# Substitutions in an antibody Fv modelled against a Sel1 repeat family protein

Target, a Sel1 repeat family protein from Alphaproteobacteria: MRNRFVVMLLTSAVALSASFAQAATRSNGPIEMAKVEDPASEMKCLEAFVNSEFDFAHSLCLSLAQQGMPDAQLVTGLMYALGEGTEQNSNLAKLWLKEAVRNGSLEAKEALVDLKLAD

Starting Fv, with heavy (HC) and light (LC) chains each numbered sequentially: VH: EVQLVQSGAEVKKPGESLKISCKGSGYFFGMFYIGWVRQMPGKGLEWMGDIDPHNSQTTYSEKFKVQVTISADKSISTAYLQWSSLKASDTAMYYCARLGGFKRIPPNYVARYWGQGTLVTVSS VL: DIVMTQTPLSLSVTPGQPASISCRSSQSLLDSEGDTYLHWYLQKPGQSPQLLIYKGSNRFSGVPDRFSGSGSGTDFTLKISRVEAEDVGVYYCSQSLQYPPTFGQGTKVEIK

Computed backbone of the complex, before any changes:
Amino acid sequence: MRNRFVVMLLTSAVALSASFAQAATRSNGPIEMAKVEDPASEMKCLEAFVNSEFDFAHSLCLSLAQQGMPDAQLVTGLMYALGEGTEQNSNLAKLWLKEAVRNGSLEAKEALVDLKLAD
Amino acid sequence: EVQLVQSGAEVKKPGESLKISCKGSGYFFGMFYIGWVRQMPGKGLEWMGDIDPHNSQTTYSEKFKVQVTISADKSISTAYLQWSSLKASDTAMYYCARLGGFKRIPPNYVARYWGQGTLVTVSS
Amino acid sequence: DIVMTQTPLSLSVTPGQPASISCRSSQSLLDSEGDTYLHWYLQKPGQSPQLLIYKGSNRFSGVPDRFSGSGSGTDFTLKISRVEAEDVGVYYCSQSLQYPPTFGQGTKVEIK
């Protein structure tokens, strides 16, 4: 049993593999291929966040975070930490910020310290 | 990699206008404030003011708020520092910096990444 | 504005020896949540400033562990456990508790 992706709708198994060829377990016919991201989609997630469009930002950024996009993982973690577009949740914030760090985000490393979620 | 690249050195005369630039790359420009810091020759650092580049909201240290204008064009990831009429006392090195912390997460005024500086020389 | 006072203003250090720089603020830099809004920068000769330590004791990314920050309230110290040649420059403390951020006068560190 894998606890890594409690937020995953059957998709993100695991060590957050970026590709359906690598990650997902499935059922009934072809799943819709998650879009390998398009930088424009990640940019829309970030723009929604800075525009305080939090319901839209959380929905879009979480989807892209589950696909391994590090800026989307950062913003998703911040939104869980602040309760923006979702109920505040420090455990999910830490989860997503740590994934962003693993994917090279210096900003997420800084955010973990600033939010007192390091360790 | 986060980088801030500033425009080149300027030699000006008193009364001339000037606009210097700071271009950010390697991050989403609208998520972080940009601050401006003055260093007069042989002196320490002084906070001039800062901008939220997403909505162009500015805050100025009182000393500078009628001396300069801070602006940004987020479409080209660039912040600006501008004088309408330079004085000899404006001769200094000017740094831009990307501030740490997000707009809603303290501390907002930690300068984590710095530009290379723009030397402005104003002399008759 | 919060006044930041550094001592000493100049420091000559034999390579490999420790160095210590003091910074005092005109009022407490501790907020109601226990965070300390005191930061340290290094400006190497001919370079822009770089962040070393933020919020009292946190090393910024890429800063060697020979740098450490300590202190509380109004009295703060930056320590370099073994000074190396690349550590020369001017060290500034800064506060970000109250706008505008303010800096100490700087401490010039040289190798002798």

All structures and binding changes were predicted computationally, and none was measured.

Round 1. HC G100R and HC K103P were introduced into CDR-H3. HC Gly100 had no stable target contact, and HC Lys103 only grazed target Val50. In this variant, predicted recognition of the target was far better, and it became the incumbent. HC Arg100 formed salt bridges with target Glu110 and Asp114, while HC Pro103 packed against target Phe49. Arginine plausibly suited two carboxylates one helical turn apart, and proline may have stiffened the loop, but their contributions were not separated.

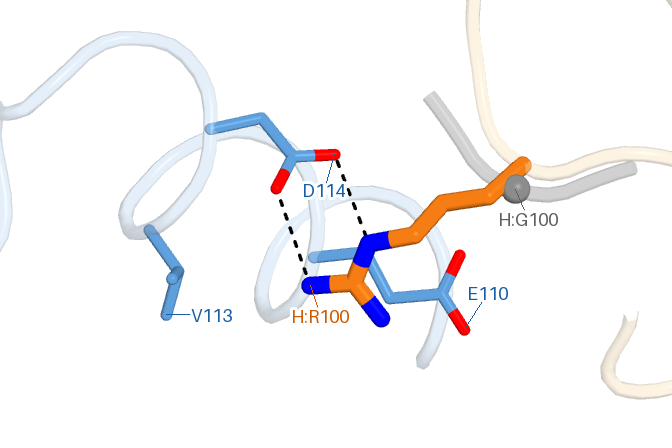
HC G100R beside target Glu110, Val113 and Asp114 (blue), with the old side chain (gray) overlaid on the pose of the new one (orange). Only one of the repeated predictions is pictured each time, with dashes for its possible hydrogen bonds; the text goes by what most predictions agree on, which may be fewer bonds.

Round 2. HC R100A and HC P103I replaced the residues contacting that acidic pair and target Phe49. Under these substitutions, predicted affinity fell far below the incumbent's. In a shifted pose, HC Ala100 barely reached target Glu110, and HC Ile103 lay against target Val50. Loss of both salt bridges was a likely cause.

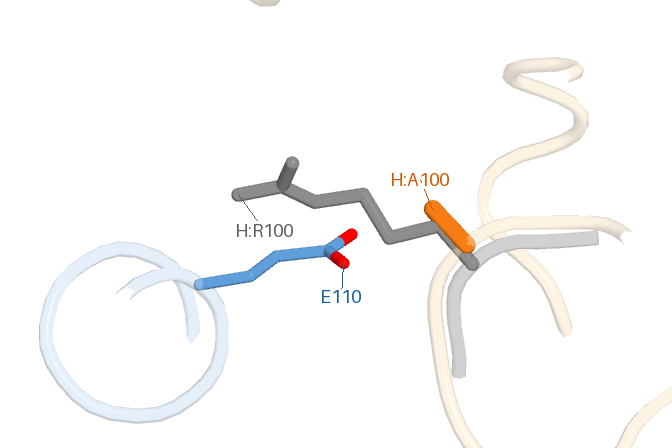
HC R100A near target Glu110, with the old binder overlaid on the new pose.

Round 3. HC F28W in CDR-H1 was paired with HC R112F in CDR-H3. HC Phe28 had rested against target Met43, Leu46, Glu47 and Val50, whereas HC Arg112 brushed target Leu106 and Glu110. With this pair, modelled binding weakened greatly. The Fv docked differently, placing HC Trp28 against target Leu78 and the Glu107–Asp114 stretch, and HC Phe112 against target Asn51. The larger indole may not have fitted the original site.

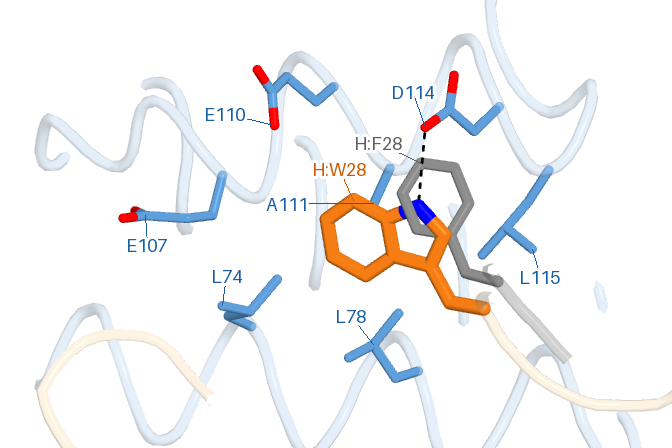
HC F28W among target Leu78, Glu107, Glu110 and Asp114, with the old binder overlaid on the new pose.

Round 4. HC G30L altered a CDR-H1 residue that grazed target Val50. HC R104I removed a CDR-H3 arginine that formed a salt bridge with target Glu84, packed against Phe54, and hydrogen-bonded to Ser52 and the backbone of Phe49 and Val50. Together they were predicted to render the Fv a far weaker binder than the incumbent. The pose shifted, with HC Ile104 against target Leu82 and HC Leu30 still marginal. Isoleucine's inability to sustain the polar network probably contributed.

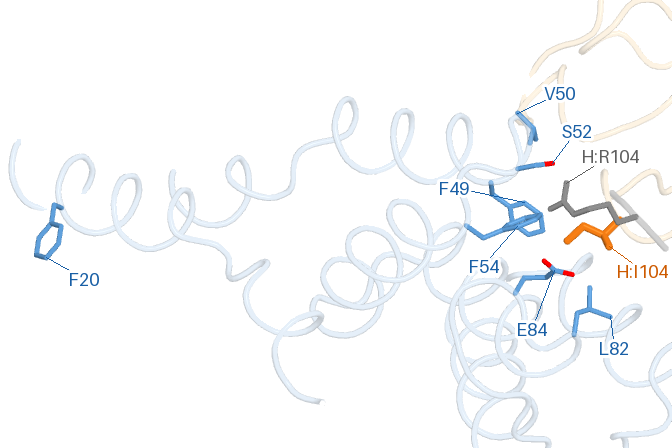
HC R104I with target Phe49, Ser52, Phe54, Leu82 and Glu84.

Round 5. HC F28Y and HC P103K were examined, changing the residues on the target's Met43–Val50 patch and Phe49, respectively. Computed binding was greatly diminished. In a displaced pose, HC Tyr28 moved to target Leu78 and Ala111, and HC Lys103 formed salt bridges with target Asp71 and Glu107. These new ion pairs apparently did not compensate for the original packing.

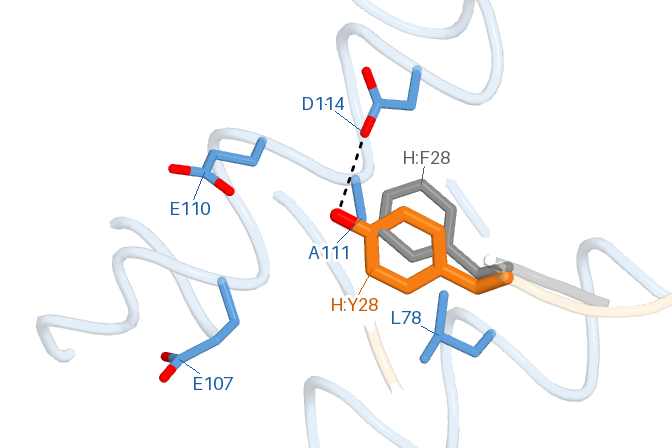
HC F28Y near target Leu78 and Ala111, with the old binder overlaid on the new pose.

Round 6. HC H54G removed a CDR-H2 side chain lying against target Val50 and Asn51, and HC R100Y replaced the partner of target Glu110 and Asp114. Predicted binding was severely impaired. HC Gly54 scarcely touched Val50, and HC Tyr100 packed against Glu110 without salt bridges. Either the lost packing or the lost charge could have been responsible.

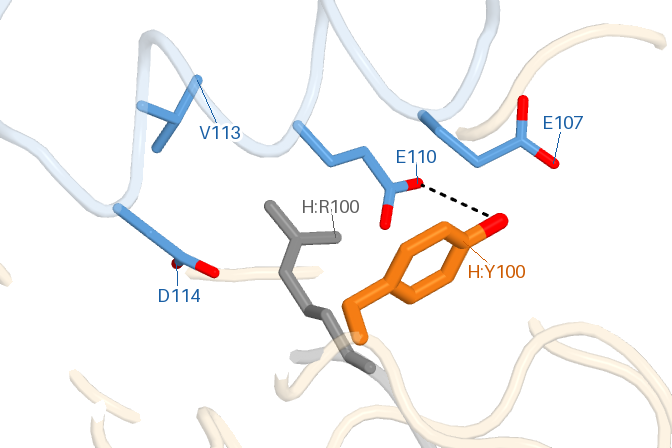
HC R100Y with target Glu107, Glu110, Val113 and Asp114.

Round 7. HC G30L was combined with LC G56V in CDR-L2. HC Gly30 had grazed target Val50, and LC Gly56 had no persistent contact. In this variant, predicted recognition was better, and both substitutions entered the incumbent. Neither new side chain added a contact. Elsewhere, HC Asn108 gained a hydrogen bond to target Asp114, while HC Met31 and HC His54 lost some packing. The contacts did not clearly explain the gain.

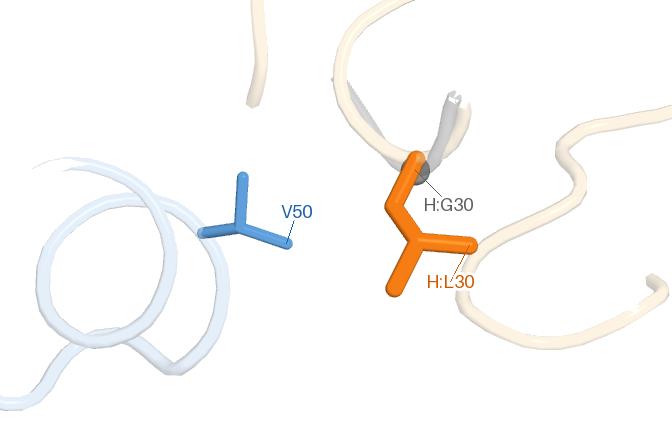
HC G30L near target Val50.

Round 8. LC N58D and LC S61I were made in CDR-L2, where Asn58 had no stable contact and Ser61 brushed target Leu106. Under these substitutions, predicted affinity rose, and the variant became the incumbent. LC Ile61 packed against target Lys109, whereas LC Asp58 stayed unengaged. Isoleucine may have covered the aliphatic part of the lysine, although its effect was not isolated.

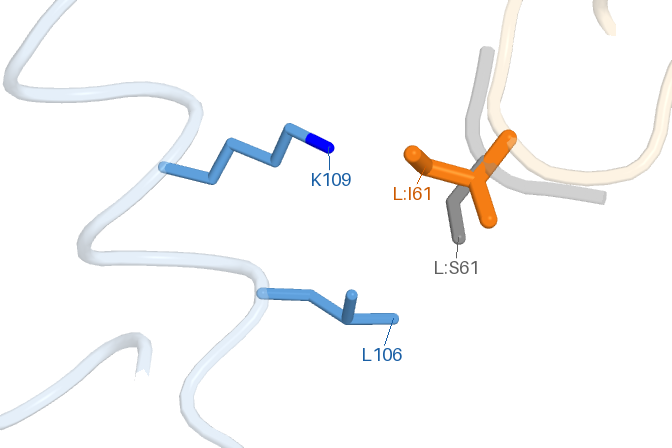
LC S61I with target Leu106 and Lys109.

Round 9. HC F28R and HC R104Y replaced the ring on the target's Met43–Val50 patch and the arginine paired with target Glu84. With these changes, modelled binding weakened sharply. The pose shifted, and HC Arg28 formed salt bridges with target Glu42 and Asp71. HC Tyr104 contacted target Phe49, Ser52 and Phe54 but offered Glu84 no countercharge. Disruption at both sites was the likely cost.

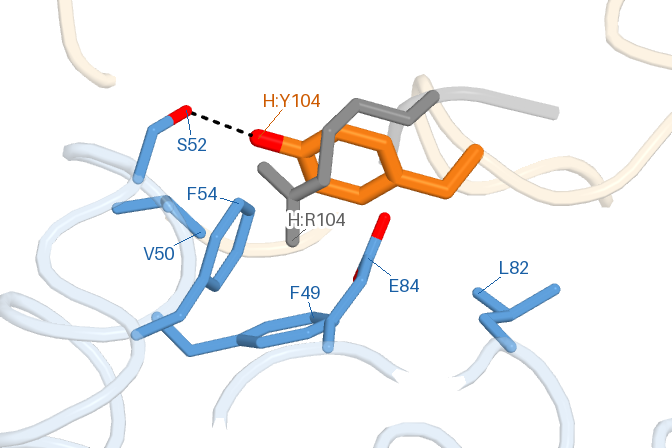
HC R104Y with target Phe49, Ser52, Phe54 and Glu84.

Round 10. HC F28Y and HC R104Y altered the same two contact sites. They were predicted to leave the Fv far less effective at binding than the incumbent. HC Tyr28 kept the phenylalanine's packing partners despite a shifted pose, but HC Tyr104 only grazed target Leu82. This suggested that the lost arginine network was the larger problem.

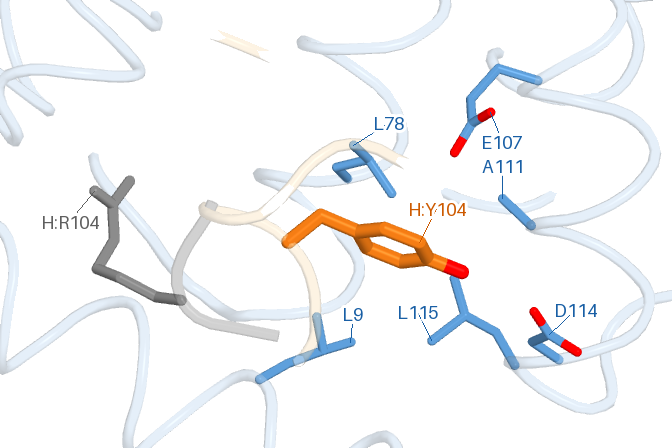
HC R104Y with target Leu9, Leu78, Ala111 and Leu115, with the old binder overlaid on the new pose.

Round 11. HC R104L and HC R112F were examined. HC Arg104 had engaged target Phe49, Ser52, Phe54 and Glu84, while HC Arg112 now touched target Leu106 and formed a salt bridge with Glu110. Computed binding was strongly diminished. In a shifted pose, HC Leu104 lay against Phe54 and Glu84, and HC Phe112 against Glu110. Nonpolar contact seemed a poor replacement for charge pairing.

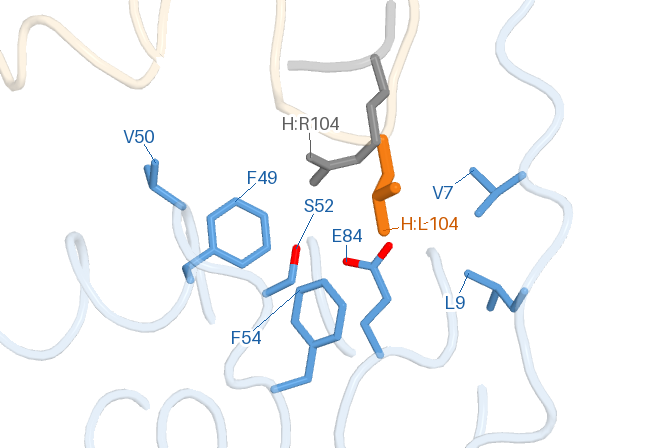
HC R104L with target Phe49, Ser52, Phe54 and Glu84.

Round 12. HC R100W replaced the arginine bridging target Glu110 and Asp114, and LC Y54V removed a framework tyrosine hydrogen-bonded to Asp114. Predicted binding was greatly impaired. The pose moved, HC Trp100 packed against both acids, and LC Val54 made no lasting contact. The loss of two polar partners for Asp114 was probably unfavorable.

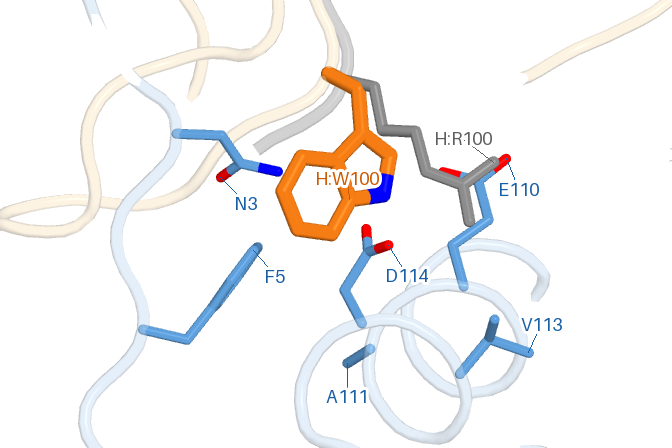
HC R100W with target Glu110, Ala111, Val113 and Asp114.

Round 13. HC H54N was paired with HC R98Y in CDR-H3. HC His54 had touched target Val50 and hydrogen-bonded to Asn51, and HC Arg98 had formed a salt bridge with target Glu107. In this variant, predicted recognition was far poorer. HC Asn54 kept only Val50, HC Tyr98 was disengaged, and HC Phe28 lost most of its patch. The missing polar contacts may have helped to position CDR-H1.

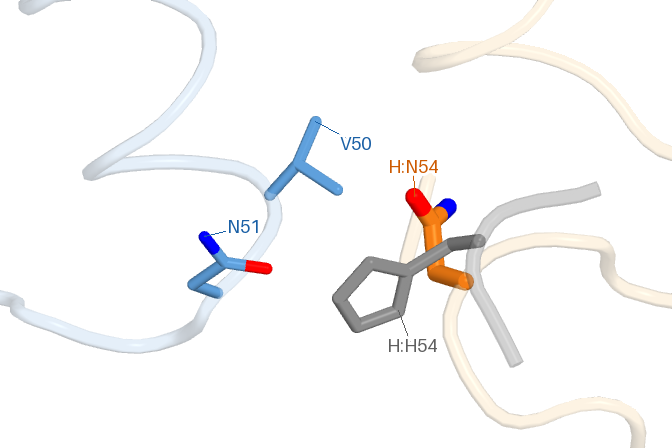
HC H54N with target Val50 and Asn51.

Round 14. HC R100Y and HC P103K changed the residues on the target's Glu110–Asp114 pair and Phe49. Under these substitutions, predicted affinity dropped steeply. HC Tyr100 lay against both acids, and HC Lys103 met target Val50 instead of Phe49. A neutral ring again appeared insufficient at HC position 100, although losing the proline may also have mattered.

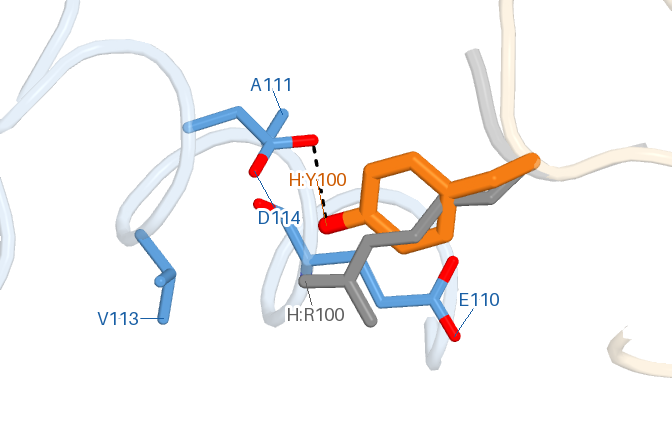
HC R100Y with target Glu110, Ala111, Val113 and Asp114.

Round 15. HC R98K and HC R100H replaced the arginines paired with target Glu107 and with Glu110 and Asp114, respectively. With this pair, modelled binding weakened greatly. HC Lys98 retained its salt bridge, while HC His100 hydrogen-bonded to both of its acids. Histidine, shorter and mostly neutral, probably could not match arginine's electrostatic attraction.

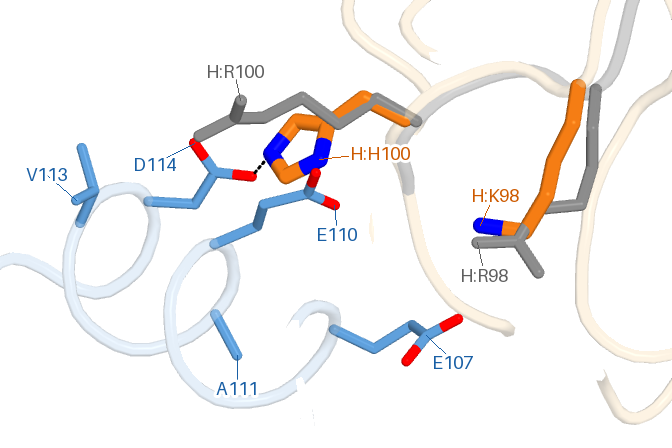
HC R100H and HC R98K with target Glu107, Glu110 and Asp114.

Round 16. HC R98P and HC R112N removed the arginines paired with target Glu107 and Glu110, respectively. They were predicted to make the Fv bind far less strongly than the incumbent. It adopted a different pose, with HC Pro98 out of steady contact and HC Asn112 brushing target Ser52. Lost charge, or backbone strain from proline, may have unseated the loop.

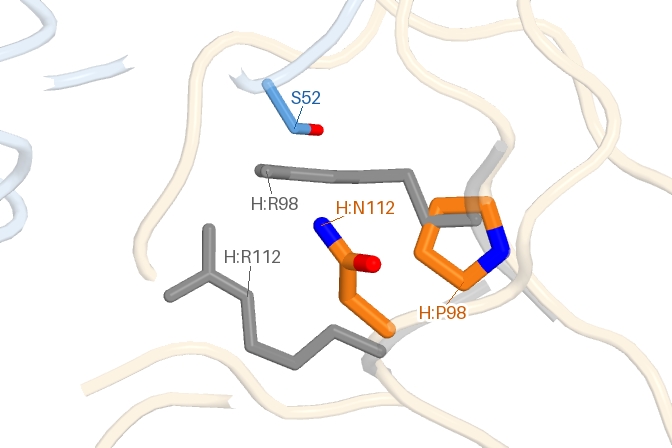
HC R112N and HC R98P with target Ser52, with the old binder overlaid on the new pose.

Round 17. HC R104Y and HC N108Y were examined in CDR-H3. HC Arg104 had held its network around target Glu84, and HC Asn108 by now only grazed target Asp114. Computed binding was much diminished. HC Tyr104 packed against target Arg4, Phe54 and Glu84 and hydrogen-bonded to Ser52, while HC Tyr108 remained peripheral. The missing salt bridge and backbone hydrogen bond offered the likeliest explanation.

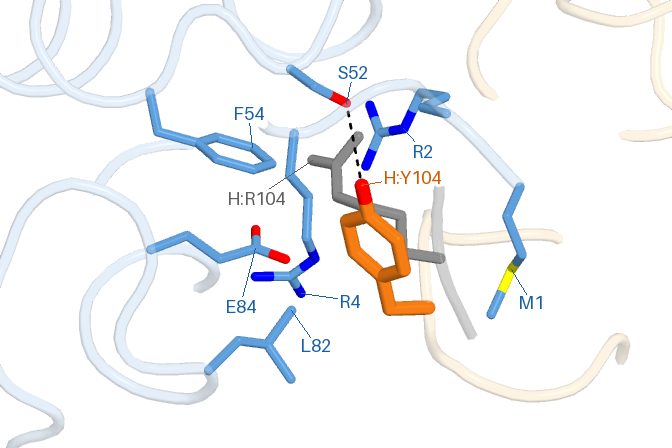
HC R104Y with target Arg4, Ser52, Phe54 and Glu84.

The best design overall was the round 8 variant, which was predicted to bind far better than the starting Fv and had a confidently modelled interface. It carried HC G30L, G100R and K103P, together with LC G56V, N58D and S61I.

Final sequence: VH: EVQLVQSGAEVKKPGESLKISCKGSGYFFLMFYIGWVRQMPGKGLEWMGDIDPHNSQTTYSEKFKVQVTISADKSISTAYLQWSSLKASDTAMYYCARLRGFPRIPPNYVARYWGQGTLVTVSS VL: DIVMTQTPLSLSVTPGQPASISCRSSQSLLDSEGDTYLHWYLQKPGQSPQLLIYKVSDRFIGVPDRFSGSGSGTDFTLKISRVEAEDVGVYYCSQSLQYPPTFGQGTKVEIK

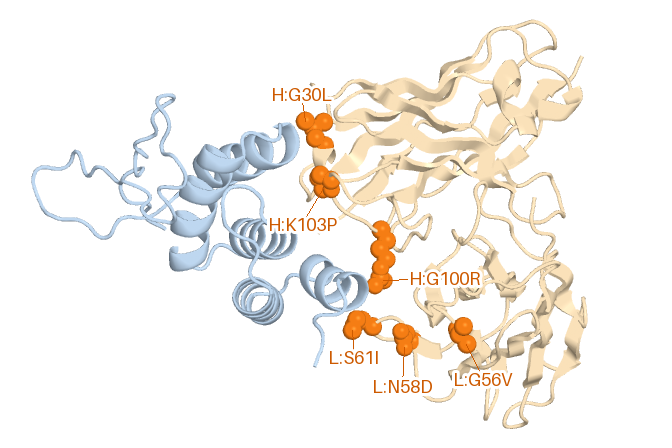
The final complex, with the target in pale blue, the Fv in pale orange and the side chains that differ from the start as orange spheres.

The predictions favored a binder that met the target's acidic residues with arginine: HC Arg98 at Glu107, HC Arg100 across Glu110 and Asp114, HC Arg112 at Glu110, and HC Arg104 at Glu84, with additional hydrogen bonds to Ser52 and the Phe49 backbone. Nonpolar side chains suited the neighboring surfaces, with HC Phe28 on the target's Met43–Val50 patch, HC Pro103 on Phe49 and LC Ile61 on Lys109. HC Phe102 and HC Ile105, which were never varied, covered target Leu74, Leu78 and Leu82. HC His54, LC Tyr54 and LC Asp35 supplied polar contacts to target Asn51, Asp114 and Lys116, respectively. Because substitutions always came in pairs, individual preferences remained inferences. Within that limit, the predictions disfavored replacing the interface arginines with neutral side chains, even ones that kept packing or hydrogen bonds, and exchanging HC Phe28 for a larger or more polar residue.